Mutations at the interface of a minibinder and an ArsR-type protein

The target is an HTH arsR-type domain-containing protein from Pseudomonadota. Its site combines a largely polar helical surface with neighbouring strands and loops, and the binder is a 92-residue minibinder.

Target sequence: MEQKDKIDFQSGAADAAELLKKMSNPHRLLILCSLMNDELSVSELNERIDLSQSALSQHLASLRQANLVTTRKEKQTVLYQLNSNEVIQIISTLHSIYCAE

Starting binder sequence: GYSEKEVKKVIKKVKKELEKYLKENGIKYEIDMDTEEGNMFLLKLEGYGHIEALYDKNANDGEFLINEDKVEKKLYDELEKILEKVVKEILN

Predicted starting complex, target first:
Amino acid sequence: MEQKDKIDFQSGAADAAELLKKMSNPHRLLILCSLMNDELSVSELNERIDLSQSALSQHLASLRQANLVTTRKEKQTVLYQLNSNEVIQIISTLHSIYCAE
Amino acid sequence: GYSEKEVKKVIKKVKKELEKYLKENGIKYEIDMDTEEGNMFLLKLEGYGHIEALYDKNANDGEFLINEDKVEKKLYDELEKILEKVVKEILN
């Protein structure tokens, strides 16, 4: 019982650390924040984020690889959305702390 | 989903077929980005428009997608046909 609880805590801490490492980039955080309440195309994200389209696409590729975002097709448009509830909870918290106005 | 090697092979072939189509139709372009993993490319059409072919391992347990911006529907439809053909040829 207690040994299992220690293993579960250590595994949870490692998983949490890995998630935070995947997010630790200001541009990635801005992308994730933009997707918190919206599904957005690359063009719509680029209107909100001051990056070249290729730089934005590279961050999106990294976020897809990291399992933080996914896509859905709507006619010709590829829309990005957050891939996990954990990401939503973390970004919502950060937004409430740093962007609460 | 598909292996990293399979994804790279599909994306490479899609790029080759797309470039062939663009050249045959007199459409000038440049490659704006390729991922080192070979799971995505971004192609810029001269004058306007972007075409992106990618693999999203998180979508429907792995999905190949064509994404575009300001590209005519006829060209987009041809890109989807190229993708479908290549996926079938290499993966099935």

At the start, the binder's strands lie against target helix residues Q53, S54, S57, Q58 and R64 and target strand residues T70, T71, K73 and V78. All structures and binding changes here are computed predictions, not measurements. Each variant is made from and compared with the baseline, the best design so far.

What does E68→G do in a binder loop?

Result: It gives a large predicted gain and becomes the baseline. The glutamate only grazes target Q76, whereas the glycine hydrogen-bonds to it through the backbone. Binder D69 and V71 also gain backbone bonds to Q76, and D69 settles against target T77. Glycine's flexibility probably lets the two loops fit together.

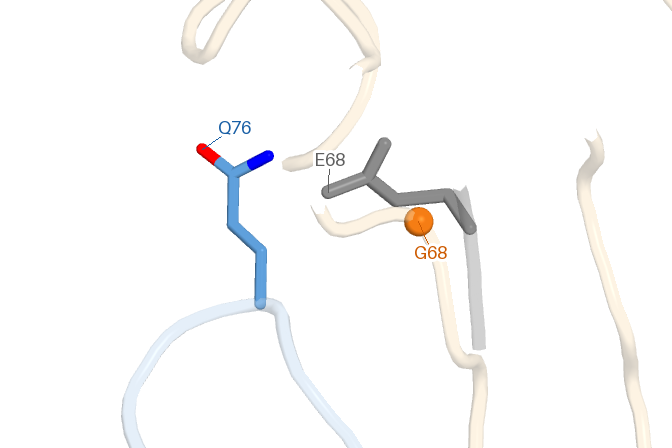
E68→G beside target Q76, with the old side chain gray, the new one orange and target residues blue. Throughout, dashed lines are the polar contacts of just the one model drawn; a bond that most other predictions lack is treated as absent in the text.

What happens with D56→Y + G68→Y?

Result: The pair brings a large predicted loss. In the baseline, binder D56 on strand 3 hydrogen-bonds to target T70 and T71, and binder G68 to target Q76. The variant cannot be placed reliably on the target. Bulky rings may crowd either spot, but their effects cannot be separated.

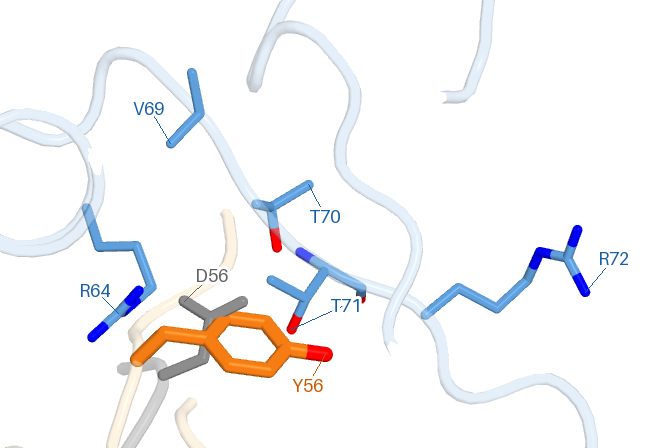
D56→Y laid onto the baseline's pose, near target R64, T70 and T71.

How does A59→N + Y76→R fare?

Result: A large loss is predicted. Binder loop residue A59 originally bonds through its backbone to target T70, while binder Y76 on helix 2 rests against target Q76. No dependable arrangement emerges for the variant, so repulsion between the arginine and nearby target K73 is only a possibility.

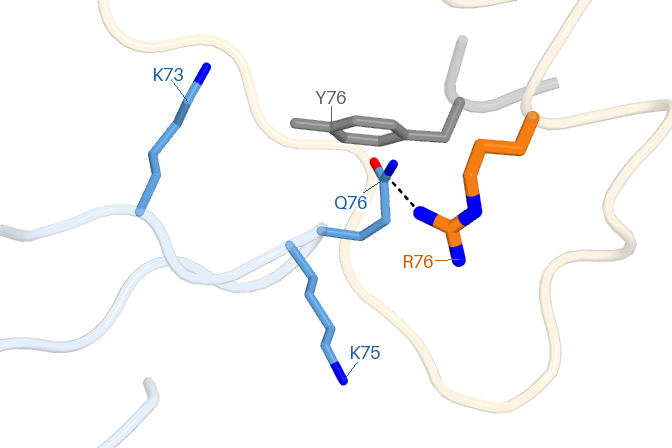
Y76→R with target K73, K75 and Q76.

What follows from N39→I + D56→N?

Result: The predicted loss is large. Isoleucine at binder loop position 39 gives up a hydrogen bond to target Q65. Binder N56 keeps the bonds to target T70 and T71 but no longer lies against target R64, and binder N58 loses contact with target T70 and N83. Aspartate's charge may matter beside R64, though neither mutation is tested alone.

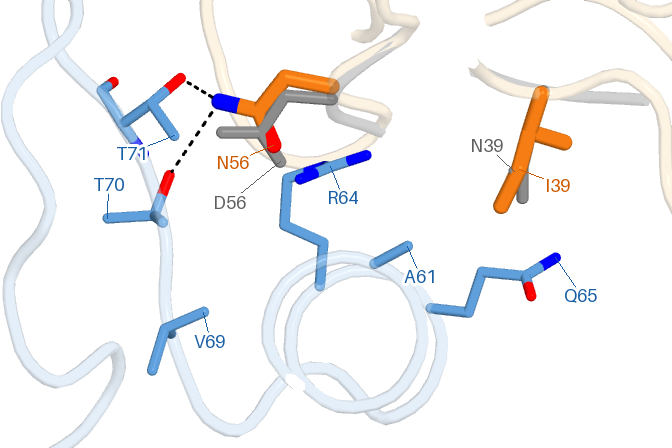
N39→I + D56→N with target R64, Q65, T70 and T71.

What about D56→Y + V71→H?

Result: This variant shows a large predicted loss. It replaces the binder aspartate that bonds to target T70 and T71, and the loop valine whose backbone bonds to target Q76. Its own contacts are too uncertain to describe. Both variants containing D56→Y fare poorly, suggesting that a large ring fits badly there.

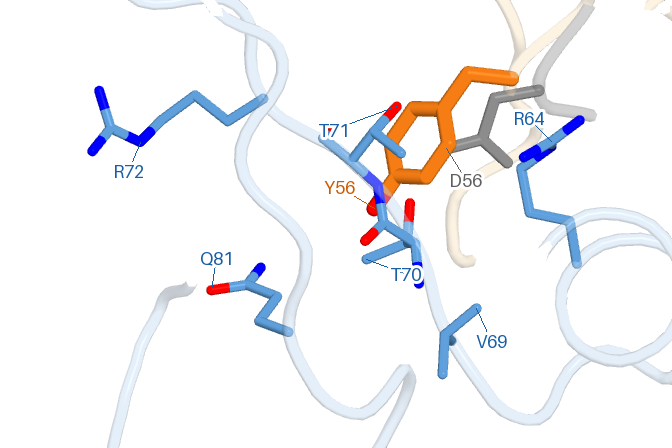
D56→Y overlaid on the baseline's pose, with target R64, T70, T71 and Q81.

What is the effect of N58→H + V71→N?

Result: A large predicted loss follows. In the baseline, binder loop residue N58 hydrogen-bonds to the backbone of target R64 and V69, and binder V71 to target Q76. Histidine may not reproduce the amide's bonding geometry, but without a trustworthy model of the complex, either mutation could be responsible.

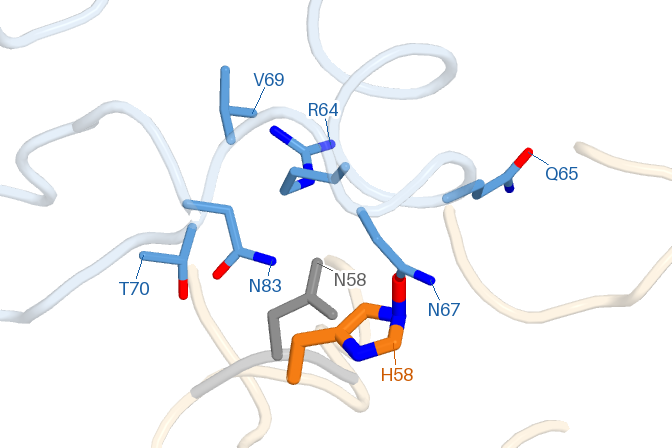
N58→H with target R64, V69, T70 and N83.

How does D34→E + I66→L compare?

Result: It yields a predicted gain, and both mutations join the baseline. On binder strand 1, D34 has no lasting target contact and the longer E34 just reaches target Q58. On strand 4, leucine only skims target K73, Q76 and V78, as isoleucine does. These contacts do not explain the gain.

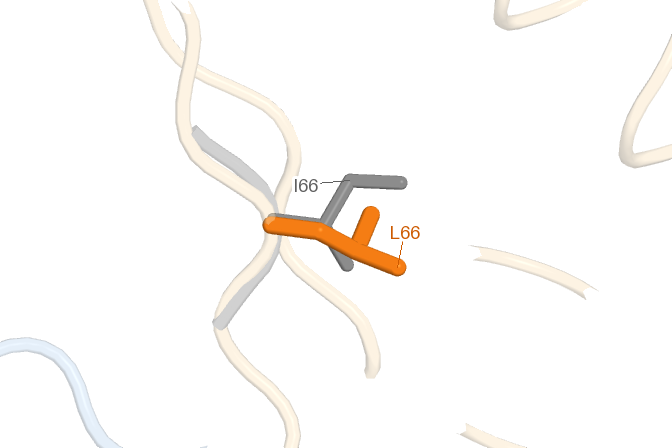
I66→L, with no target residue near enough to be drawn.

What does D32→E change?

Result: Predicted binding is essentially unchanged, and the baseline stays. Both acidic side chains on binder strand 1 merely brush target S54. Neighbouring binder M33 loses its packing against S54, at no evident cost.

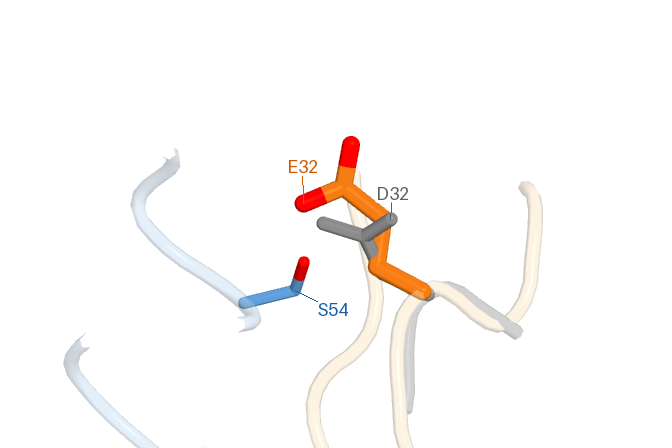
D32→E beside target S54.

Where does E52→N + K57→A lead?

Result: It leads to a large predicted loss. Binder loop residue K57 hydrogen-bonds to target N67 and the Q65 backbone, while alanine makes no lasting contact. Binder E52 on strand 3 lightly touches target V42, S57, R64 and Y80, and asparagine reaches only Y80. Binder D69 and Y76 also lose bonds to the target, so the disturbance appears to spread.

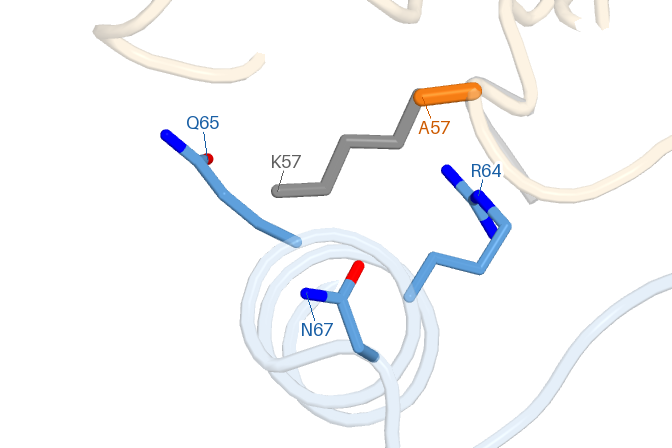
K57→A with target R64, Q65 and N67.

What comes of L54→A + D69→E?

Result: The outcome is a predicted loss. Alanine on binder strand 3 gives up most of leucine's packing against target R64. In the binder loop, E69 keeps the aspartate's contacts and adds hydrogen bonds to target S41 and the S43 backbone, while binder E52 gains a salt bridge to R64. The added polar contacts may not repay the lost nonpolar packing.

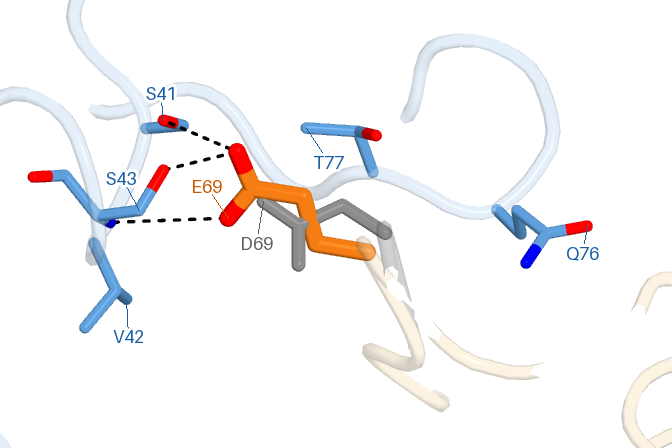
D69→E with target S41, S43, Q76 and T77.

How does the design respond to D32→L + K57→N?

Result: No appreciable change is predicted, and neither mutation is kept. Binder position 32 stays at the fringe of target S54. Asparagine loses the lysine's bonds to target Q65 and N67, and backbone bonds to target T70 and Q76 also drop out, though binder N58 now rests against N67. The lysine's contacts thus seem dispensable in this combination.

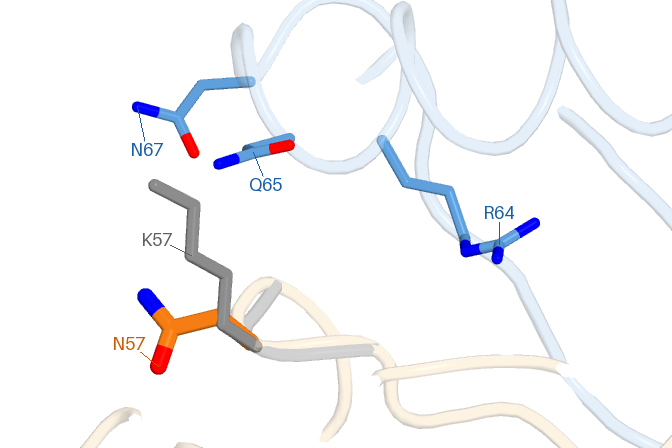
K57→N with target R64, Q65 and N67.

What happens with N39→L + K57→Y?

Result: These mutations give a predicted loss. Binder position 39 only grazes target Q65 with either residue, and tyrosine keeps none of the lysine's contacts. Binder N58 gains a bond to target N67, but binder N58 and A59 lose backbone bonds to target T70, and binder L42 leaves target Q53. The previous variant tolerates similar changes, so the cause is unclear.

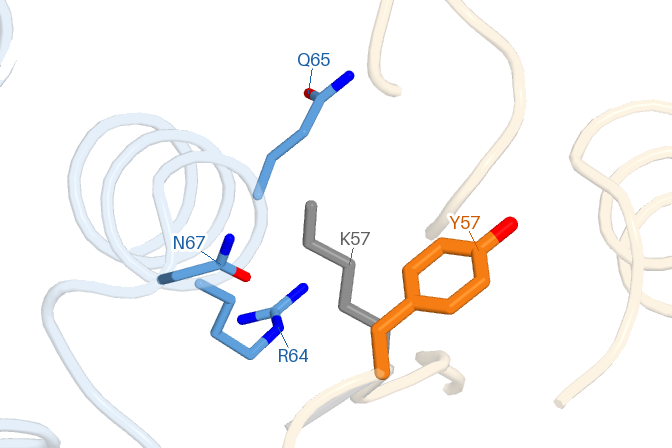
K57→Y with target R64, Q65 and N67.

What does A59→L + E80→R do?

Result: A loss is predicted. Binder E80 on helix 2 forms a salt bridge with target K73, and arginine puts a positive charge beside that lysine instead. Binder positions 58 and 59 also lose their backbone bonds to target T70. Charge repulsion is a plausible contributor, although it is not isolated.

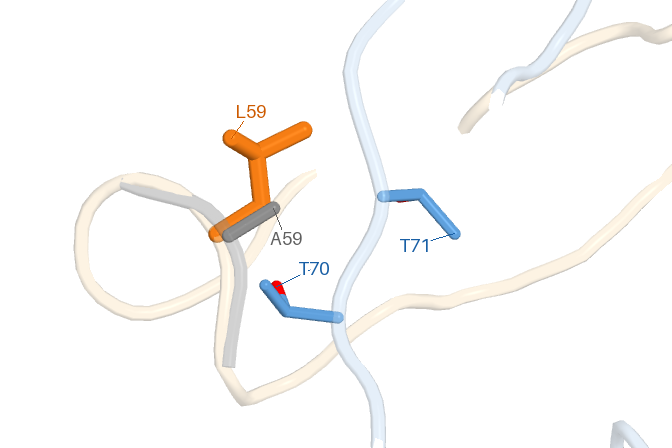
A59→L beside target T70 and T71.

How does E52→M + K73→L fare?

Result: The variant has a large predicted loss. Binder E52 makes only glancing contacts, including with target R64, and the binder's own K73 on helix 2 just brushes target Q76. The variant has no reliable placement, and these faint contacts do not explain the result.

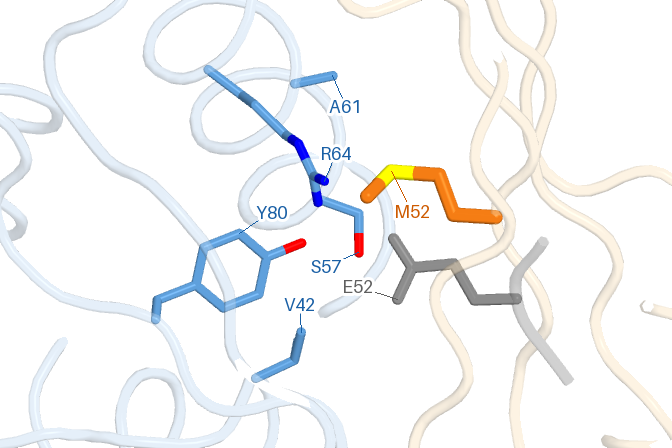
E52→M with target V42, S57, R64 and Y80.

What about T35→S + M40→A?

Result: This is a predicted gain, and the pair is carried forward. Binder loop position 35 still skims target Q58 and A61, while position 40 on strand 2 shifts its light contact from target S57 and R64 to A61 and R64. Elsewhere, binder E36 gains a backbone bond and packing with target Q58, and binder E4 bonds to target Q65, though binder A59 loses its bond to target T70. Smaller side chains may let the intervening loop settle closer.

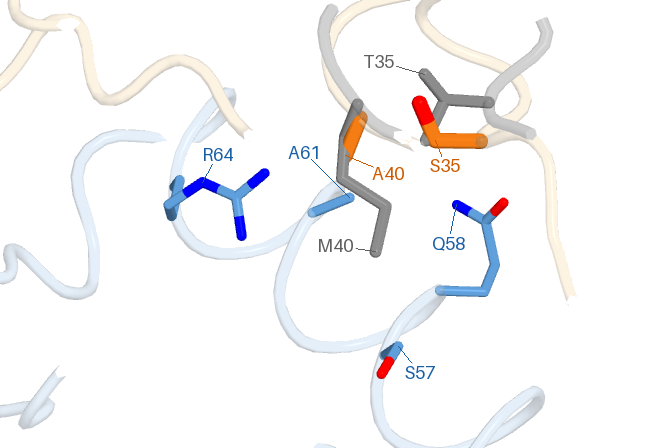
T35→S + M40→A with target S57, Q58, A61 and R64.

What is the effect of M33→Y + K57→A?

Result: It produces a predicted loss. On binder strand 1, tyrosine keeps methionine's packing against target S54, S57 and Q58 and adds a bond to the S57 backbone. Alanine loses the lysine's contacts with target Q65 and N67. Binder N58 picks up N67, but binder H50 loses its bond to target Q53. Either mutation may be responsible.

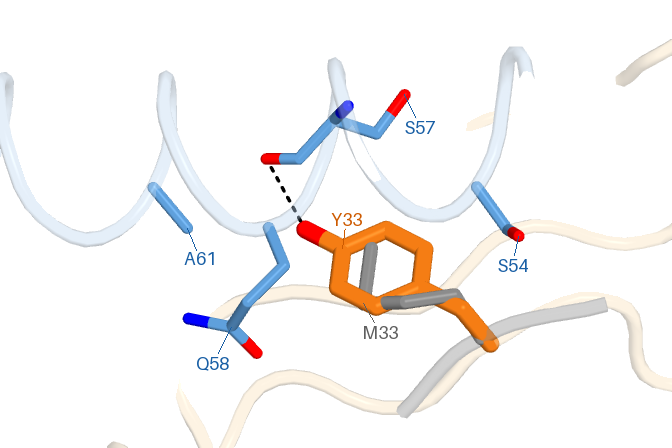
M33→Y with target S54, S57, Q58 and A61.

The best design overall carries D34→E + T35→S + M40→A + I66→L + E68→G. It shows a large predicted gain over the start, and its interface is modelled with confidence.

Final binder sequence: GYSEKEVKKVIKKVKKELEKYLKENGIKYEIDMESEEGNAFLLKLEGYGHIEALYDKNANDGEFLLNGDKVEKKLYDELEKILEKVVKEILN

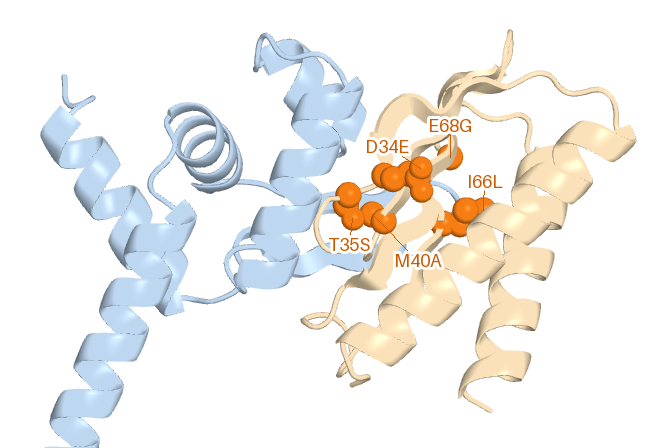
The final complex, with the target pale blue, the binder pale orange and side chains that differ from the start as orange spheres.

What does this target want from a binder?

Most clearly, the predictions favor glycine at binder position 68, in a loop whose backbone pairs with target Q76. They also favor keeping compact polar residues, binder D56 and N58, against target R64 and V69 to T71. Nonpolar L54 beside target R64, aromatic Y76 beside target Q76 and acidic E80 opposite target K73 appear to suit the binder too, though this evidence comes from paired mutations. Binder M33, L42 and H50 cover the target helix, where the smaller S35 and A40 are favored together. Binder E34 with L66 is also favored, for unclear reasons.

The predictions argue against bulky rings at binder positions 56, 58 and 68, a positive charge facing target K73, and trimming binder L54. Keeping binder E52 and K57 is the safer choice, although one variant tolerates asparagine at 57. Extra hydrogen bonds alone do not ensure a predicted gain.